The surface covered by the binder comprised several β-strands and an adjoining loop of the Por secretion system C-terminal sorting domain from Raineya orbicola. The binder was a nanobody, and each variant was compared with the best design then available, called the parent sequence. Nothing here was measured experimentally: all structures and binding effects are computational predictions.

Target sequence: MYNPVLENWAVERVYPNPAQNKANIDLVALFDENYTIKLFNLQGIEMYEQKGSINKGFNQIEVQFGNNLPKGTYLLLLTTPSQMYQHKLIVQ

Starting nanobody: QVQLVESGGGLVQAGGSLRLSCAASGFTISGYFMYWYRQAPGKEREWVAAIVSDGSSTEYADSVKGRFTISRDNAKNTVYLQMNSLKPEDTAVYYCYVILSGKYWGQGTQVTVSA

Predicted starting complex, target first:
């Protein structure tokens, strides 16, 4: 049961929520990593993907999903090799 | 080890009700969206319902709206699907599903609705 996953980063906030065509993730990291962000609709279908880098220290990641994403509730999934984070994102 | 275990399936007559349970282990459901899917014989697995991490929003496939209710009990690490006004077309194996770092499915529970 114990899983000694090395924690690198923590999300401080995701905003705006609701969002229109983009949202920001503020996070703080102990070391550099590459990330993948995915948005899933409520059917669990991946609707958007973005990749980039997390740097040691403060990061503001702009998730630019654009105007073509249907309005609704999405699962925002942020993953790196070390850990993952999920957030409810409302797109209006 | 992430595991989802469904229970509560069975044989029921049309118009009847069943309540499915999905007990999760290996992770705490309180932070994750949880889903129900179903698969009828010879068909693709189809989405049935979703509940967001804090339970504040739910969504349903059109074919089950008004008859099915998804809910969660984070203290019991369990998700439920209350199925009312069951129809023969609801006959399927029902699966609990979660997206973590990967996609995880339960083993399924059979629901059979007789005319």
């Amino acid at each position: 049961m114990y899983n000694p996953v090395l924690e690198n980063w923590a999300v401080e906030r995701v905003y705006p929520n609701p969002a229109q065509n983009k949202a920001n993730i503020d996070l703080v990291a102990l070391f550099d990593e590459n990330y993948t962000i995915k948005l899933f609709n409520l059917q669990g279908i991946e609707m958007y993907e973005q990749k980039g880098s997390i740097n040691k220290g403060f990061n503001q990641i702009e998730v630019q999903f654009g105007n073509n994403l249907p309005k609704g509730t999405y699962l925002l999934l942020l993953t790196t090799p070390s850990q993952m984070y999920q957030h409810k994102l409302i797109v209006q | 080890q992430v595991q989802l275990v469904e229970s509560g399936g069975g044989l029921v007559q049309a118009g009847g009700s069943l309540r499915l349970s999905c007990a999760a282990s290996g992770f705490t459901i309180s932070g994750y969206f949880m889903y129900w899917y179903r698969q009828a014989p010879g068909k693709e697995r189809e989405w049935v319902a979703a509940i967001v991490s804090d339970g504040s929003s739910t969504e349903y496939a059109d074919s089950v709206k008004g008859r099915f209710t998804i809910s969660r009990d984070n203290a019991k690490n369990t998700v439920y699907l209350q199925m009312n006004s069951l129809k023969p077309e609801d006959t399927a194996v029902y699966y609990c599903y979660v997206i973590l770092s990967g996609k995880y499915w339960g083993q399924g529970t059979q629901v059979t609705v007789s005319a």

Numbering runs sequentially along each chain and follows no antibody scheme. All mutations were made in the nanobody.

The first variant, Y32N/V52T/L100M, changed one residue in each of the binding loops CDR1, CDR2 and CDR3. The original contacts were unknown, because the starting nanobody could not be placed reliably on the target. Against that design, the variant won on predicted affinity and became the parent sequence. N32 hydrogen-bonded to target Q86, T52 lay against target K88, and M100 met target M84. A polar pairing and a flexible hydrophobic contact plausibly helped to seat the loops, although no mutation could be credited separately.

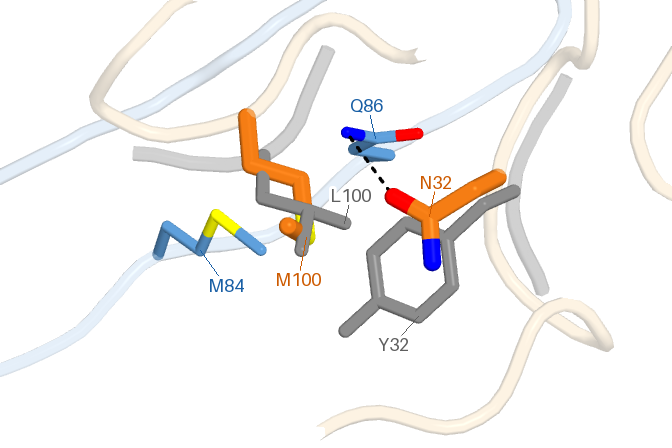
L100M and Y32N beside target M84 and Q86, with old side chains gray, new ones orange and target residues blue, as in all the close-ups. Throughout, dashed lines are the polar contacts of just the one model drawn; the text goes by what most predictions agree on, which may be fewer bonds.

In Y35P/D54L/M100L, the replaced tyrosine had rested on the target loop at L42, Q43 and G44, the aspartate had formed a salt bridge with target K88, and the methionine had touched target M84. The model indicated a much weaker interface, and the parent was kept. No dependable pose emerged. Proline removed an aromatic surface and may have distorted the backbone, while leucine at 54 could not pair with a charge.

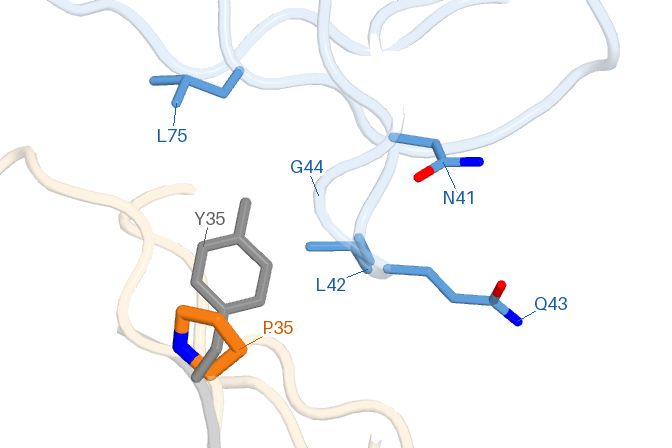
Y35P laid onto the parent's pose, with target N41, L42, Q43, G44 and L75.

G31T/T52H/S56R altered a glycine that grazed target Q86 and two neighbours of target K88: T52, which packed against it, and S56, which hydrogen-bonded to it. When these mutations entered the parent sequence, predicted binding declined sharply. The new contacts were uncertain, but histidine may have crowded the lysine and arginine may have repelled it.

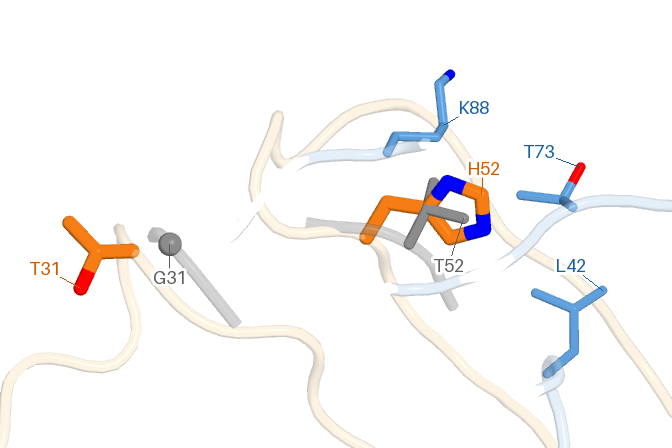
T52H and G31T with target L42, T73 and K88.

F33Y/T52S/I99F involved a broader area. F33 had contacted target L42, T73, Y74, L75 and K88, and T52 shared that lysine. I99 had packed against target F40 and G44 and made a backbone hydrogen bond to target Q86. The computed result was severely impaired binding, with no well-defined complex. An added hydroxyl at 33 or a ring at 99 may have fitted poorly, and serine offered less packing surface than threonine.

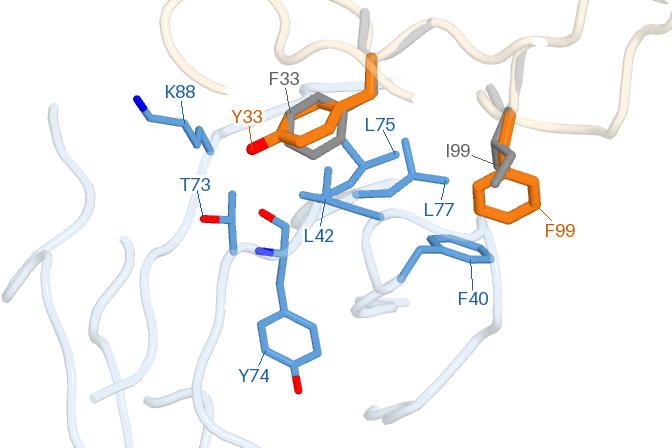
F33Y and I99F laid onto the parent's pose, with target F40, L42, T73, Y74, L75, L77 and K88.

The single mutation N32L replaced the CDR1 asparagine that hydrogen-bonded to target Q86. Upon this change, the complex was predicted to form less readily, and its geometry became uncertain. Leucine is similar in size to asparagine but has no polar side-chain group, which suggested that the hydrogen bond mattered.

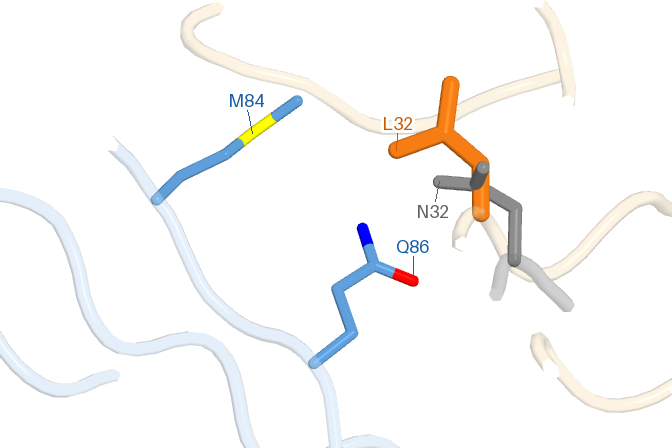
N32L beside target M84 and Q86.

F33R/T52G exchanged the phenylalanine lying among target L42, L75 and their neighbours, along with the threonine against target K88. Compared with the parent sequence, it lost heavily on predicted affinity and could not be positioned with confidence. Arginine probably brought an unfavourable charge into a largely nonpolar contact near the lysine, while glycine left no side chain for packing.

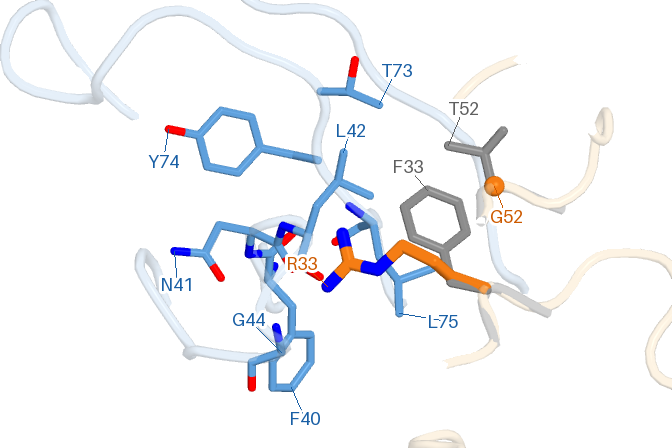
F33R and T52G laid onto the parent's pose, with target residues including F40, L42, Y74 and L75.

T28R/S56D changed a CDR1 threonine with no persistent target contact and the CDR2 serine that hydrogen-bonded to target K88. According to the model, the interface strengthened, and this variant became the parent sequence. D56 formed a salt bridge with the lysine, joining the binder's D54, whereas R28 found no steady partner. The added charge pair was the likelier explanation, though it was not tested alone.

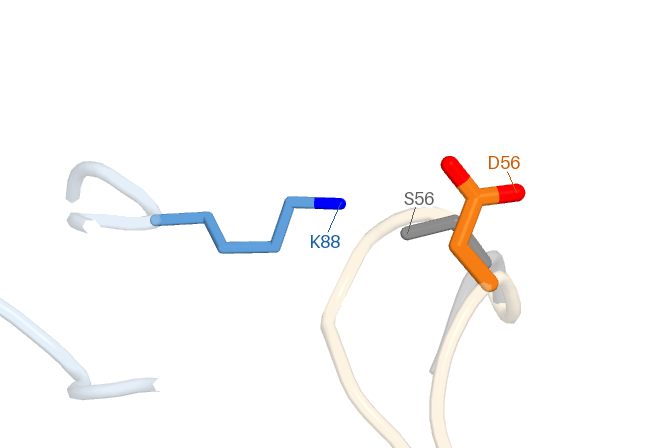
S56D beside target K88.

D56S/M100L restored two starting residues, replacing the aspartate paired with target K88 and the methionine on target M84. With these mutations in the parent sequence, predicted binding declined, and the pose was no longer reliable. Loss of the salt bridge, a poorer fit of branched leucine, or both could have been responsible.

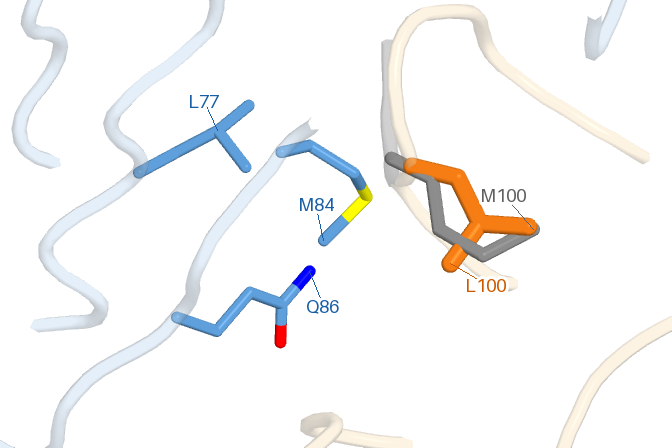
M100L with target L77, M84 and Q86.

F33W/T52R/S101T enlarged three residues: F33 on the target patch around L75, T52 against target K88, and S101, which only brushed target T79 and M84. The model returned greatly impaired binding and no trustworthy arrangement. Tryptophan may have been too large for the site, and arginine would have put a positive charge close to the lysine.

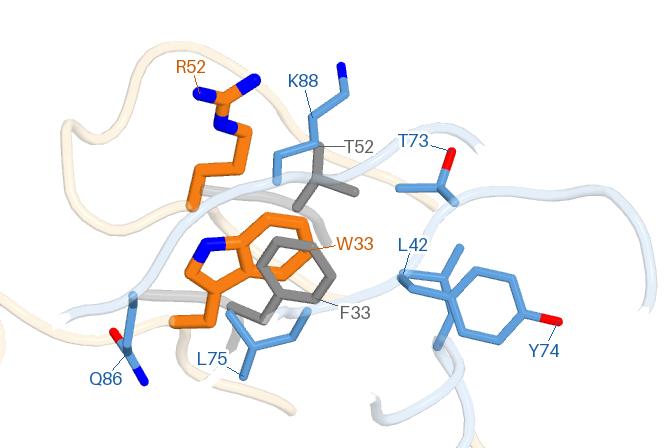
F33W and T52R with target L42, T73, Y74, L75, Q86 and K88.

I99L substituted an isomer for the CDR3 isoleucine, which contacted target F40 and G44 and made a backbone hydrogen bond to target Q86. The complex was expected to form far less readily, and no new contacts could be assigned. Because size and hydrophobicity hardly changed, shape was the probable cause. Isoleucine's β-branch may both fit this surface and favour an extended backbone suited to the hydrogen bond.

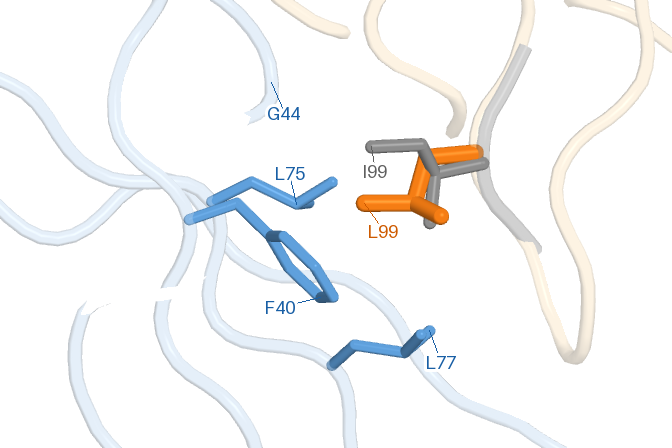
I99L with target F40, G44, L75 and L77.

F33W/I99N changed the residues that covered the target around L75 and F40, respectively. The variant fell far behind the parent sequence in predicted affinity and had no settled pose. A bulkier ring at 33 and a polar amide facing the target's phenylalanine were both plausible liabilities.

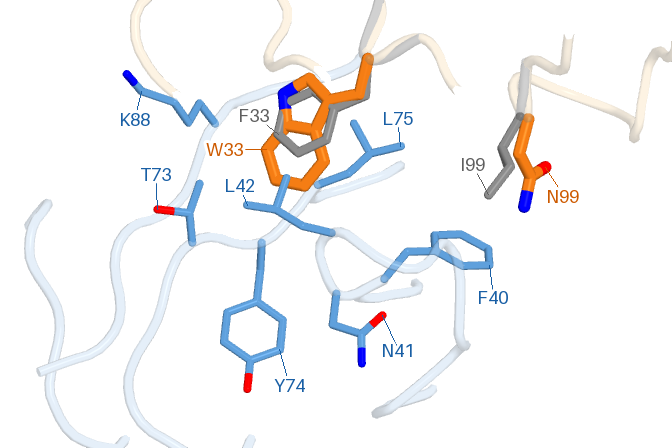
F33W and I99N laid onto the parent's pose, with target residues including F40, L42, L75 and K88.

In D54P/S57R/E59I, all within CDR2, the aspartate had packed against and ion-paired with target K88, the serine had lacked a stable contact, and the glutamate had leaned on target L42. The modelled interface weakened greatly, leaving the binder's placement unresolved. Proline eliminated a salt bridge and may have reshaped the loop, while the three mutations together made the region facing the lysine more positive.

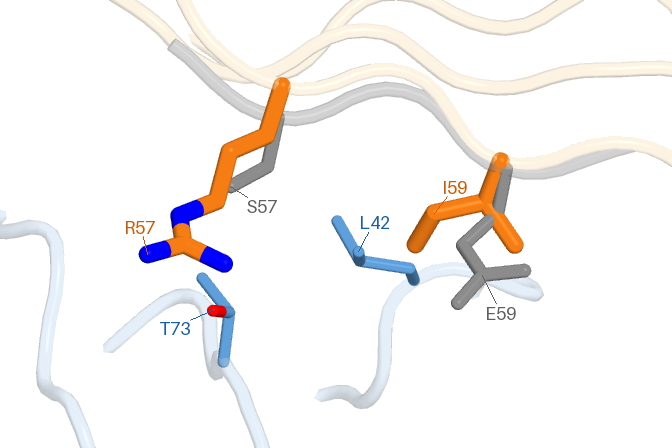
E59I and S57R laid onto the parent's pose, with target L42 and T73.

Y35W exchanged the aromatic residue that lay on target L42, Q43 and G44. When it was introduced, predicted binding improved greatly, and the variant became the parent sequence. W35 kept the loop contacts and added a hydrogen bond to the backbone of target L42, while the binder's I99 gained packing against target L75. The indole apparently suited this loop by combining a broad face with a well-placed NH donor.

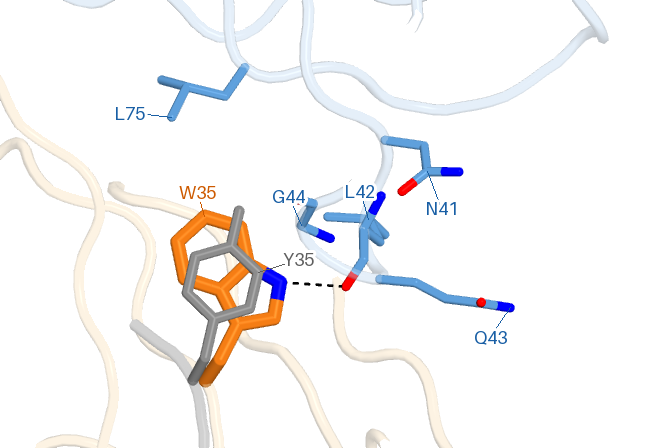
Y35W with target N41, L42, Q43, G44 and L75.

W35Y/S53D/S101T replaced that tryptophan on the target loop and two serines making slight contact, S53 with target K88 and S101 with target T79 and M84. The prediction was strongly impaired binding, so the parent was retained. Y35 still covered the loop but lacked the backbone hydrogen bond, D53 scarcely reached the lysine, and T101 packed against target M84. Elsewhere, binder D54 lost its packing on target K88, as did binder I99 on target L75. Reversing Y35W probably accounted for much of the decline.

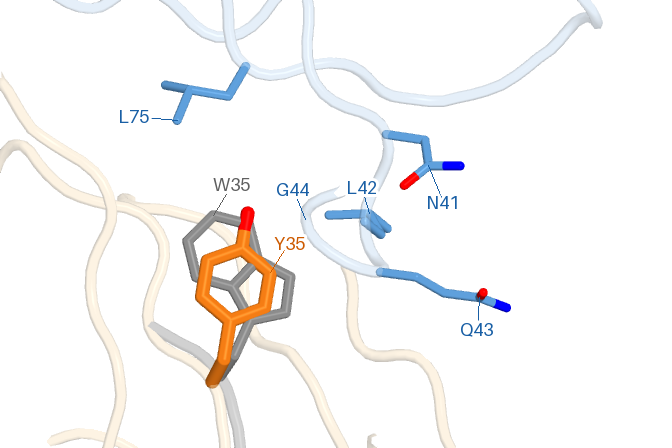
W35Y with target N41, L42, Q43, G44 and L75.

G31T/S57T/S101T placed threonine at three lightly engaged positions: G31 near target Q86, S57 now near target T73 and K88, and S101 near target T79 and M84. Upon these mutations, the modelled complex formed more readily, and all three were carried forward. T31 still only grazed target Q86 and T57 skimmed target L42 and T73, but T101 settled against target M84. Its added methyl group offered the most visible explanation, although the contributions were not separated.

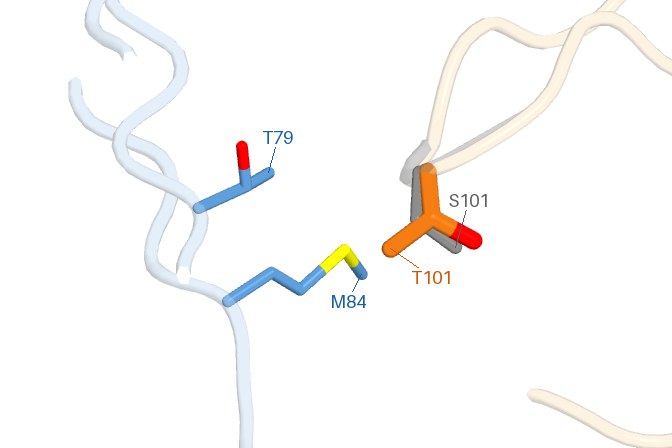
S101T with target T79 and M84.

N32S/T57S/T101H changed the asparagine bonded to target Q86, the threonine near target L42 and T73, and the threonine on target M84. Against the parent sequence, it lost on predicted affinity. H101 still contacted the methionine and S57 remained marginal, but S32 made only a glancing contact with the glutamine. Serine was probably too short to keep the hydrogen bond, whose value N32L had also suggested.

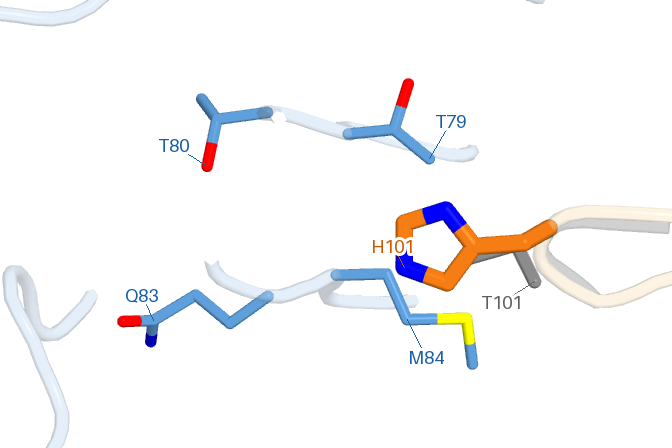
T101H with target T79, T80, Q83 and M84.

The best design overall therefore carried T28R/G31T/Y32N/Y35W/V52T/S56D/S57T/L100M/S101T. It had a confidently modelled interface and far better predicted binding than the starting nanobody.

Its sequence: QVQLVESGGGLVQAGGSLRLSCAASGFRISTNFMWWYRQAPGKEREWVAAITSDGDTTEYADSVKGRFTISRDNAKNTVYLQMNSLKPEDTAVYYCYVIMTGKYWGQGTQVTVSA

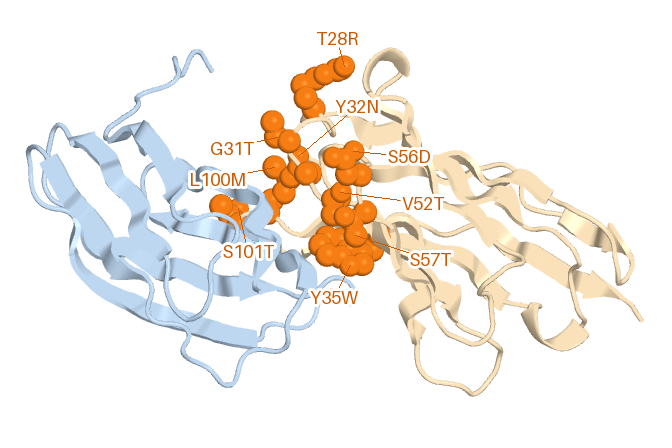
The final complex, with the target pale blue, the binder pale orange and side chains that differ from the start as orange spheres.

The predictions favoured a binder that enclosed the target loop at L42 and Q43 with both packing and backbone hydrogen bonds. Tryptophan at binder position 35 gave the one gain traceable to a single mutation. Framework residues Y37 and W47 also bonded to the loop backbone, and binder A50 and E59 lay against its leucine. Alongside, the preferred hydrophobic residues were phenylalanine at 33 and isoleucine at 99. Even leucine was a poor substitute at 99, and every variant with a larger or more polar residue at 33 fared badly, though always in company with other mutations.

On the target's strands, the models favoured asparagine at binder position 32 to hydrogen-bond with Q86, and methionine at 100 with threonine at 101 to cover M84. Target K88 was best accommodated by a compact, acidic CDR2 containing T52, D54 and D56, although only the D54 salt bridge was evident in the final complex. The changes to avoid, judged largely from combined mutations, were bulk or positive charge near that lysine, proline at binder positions 35 and 54, and any reshaping of the binder's F33 and I99.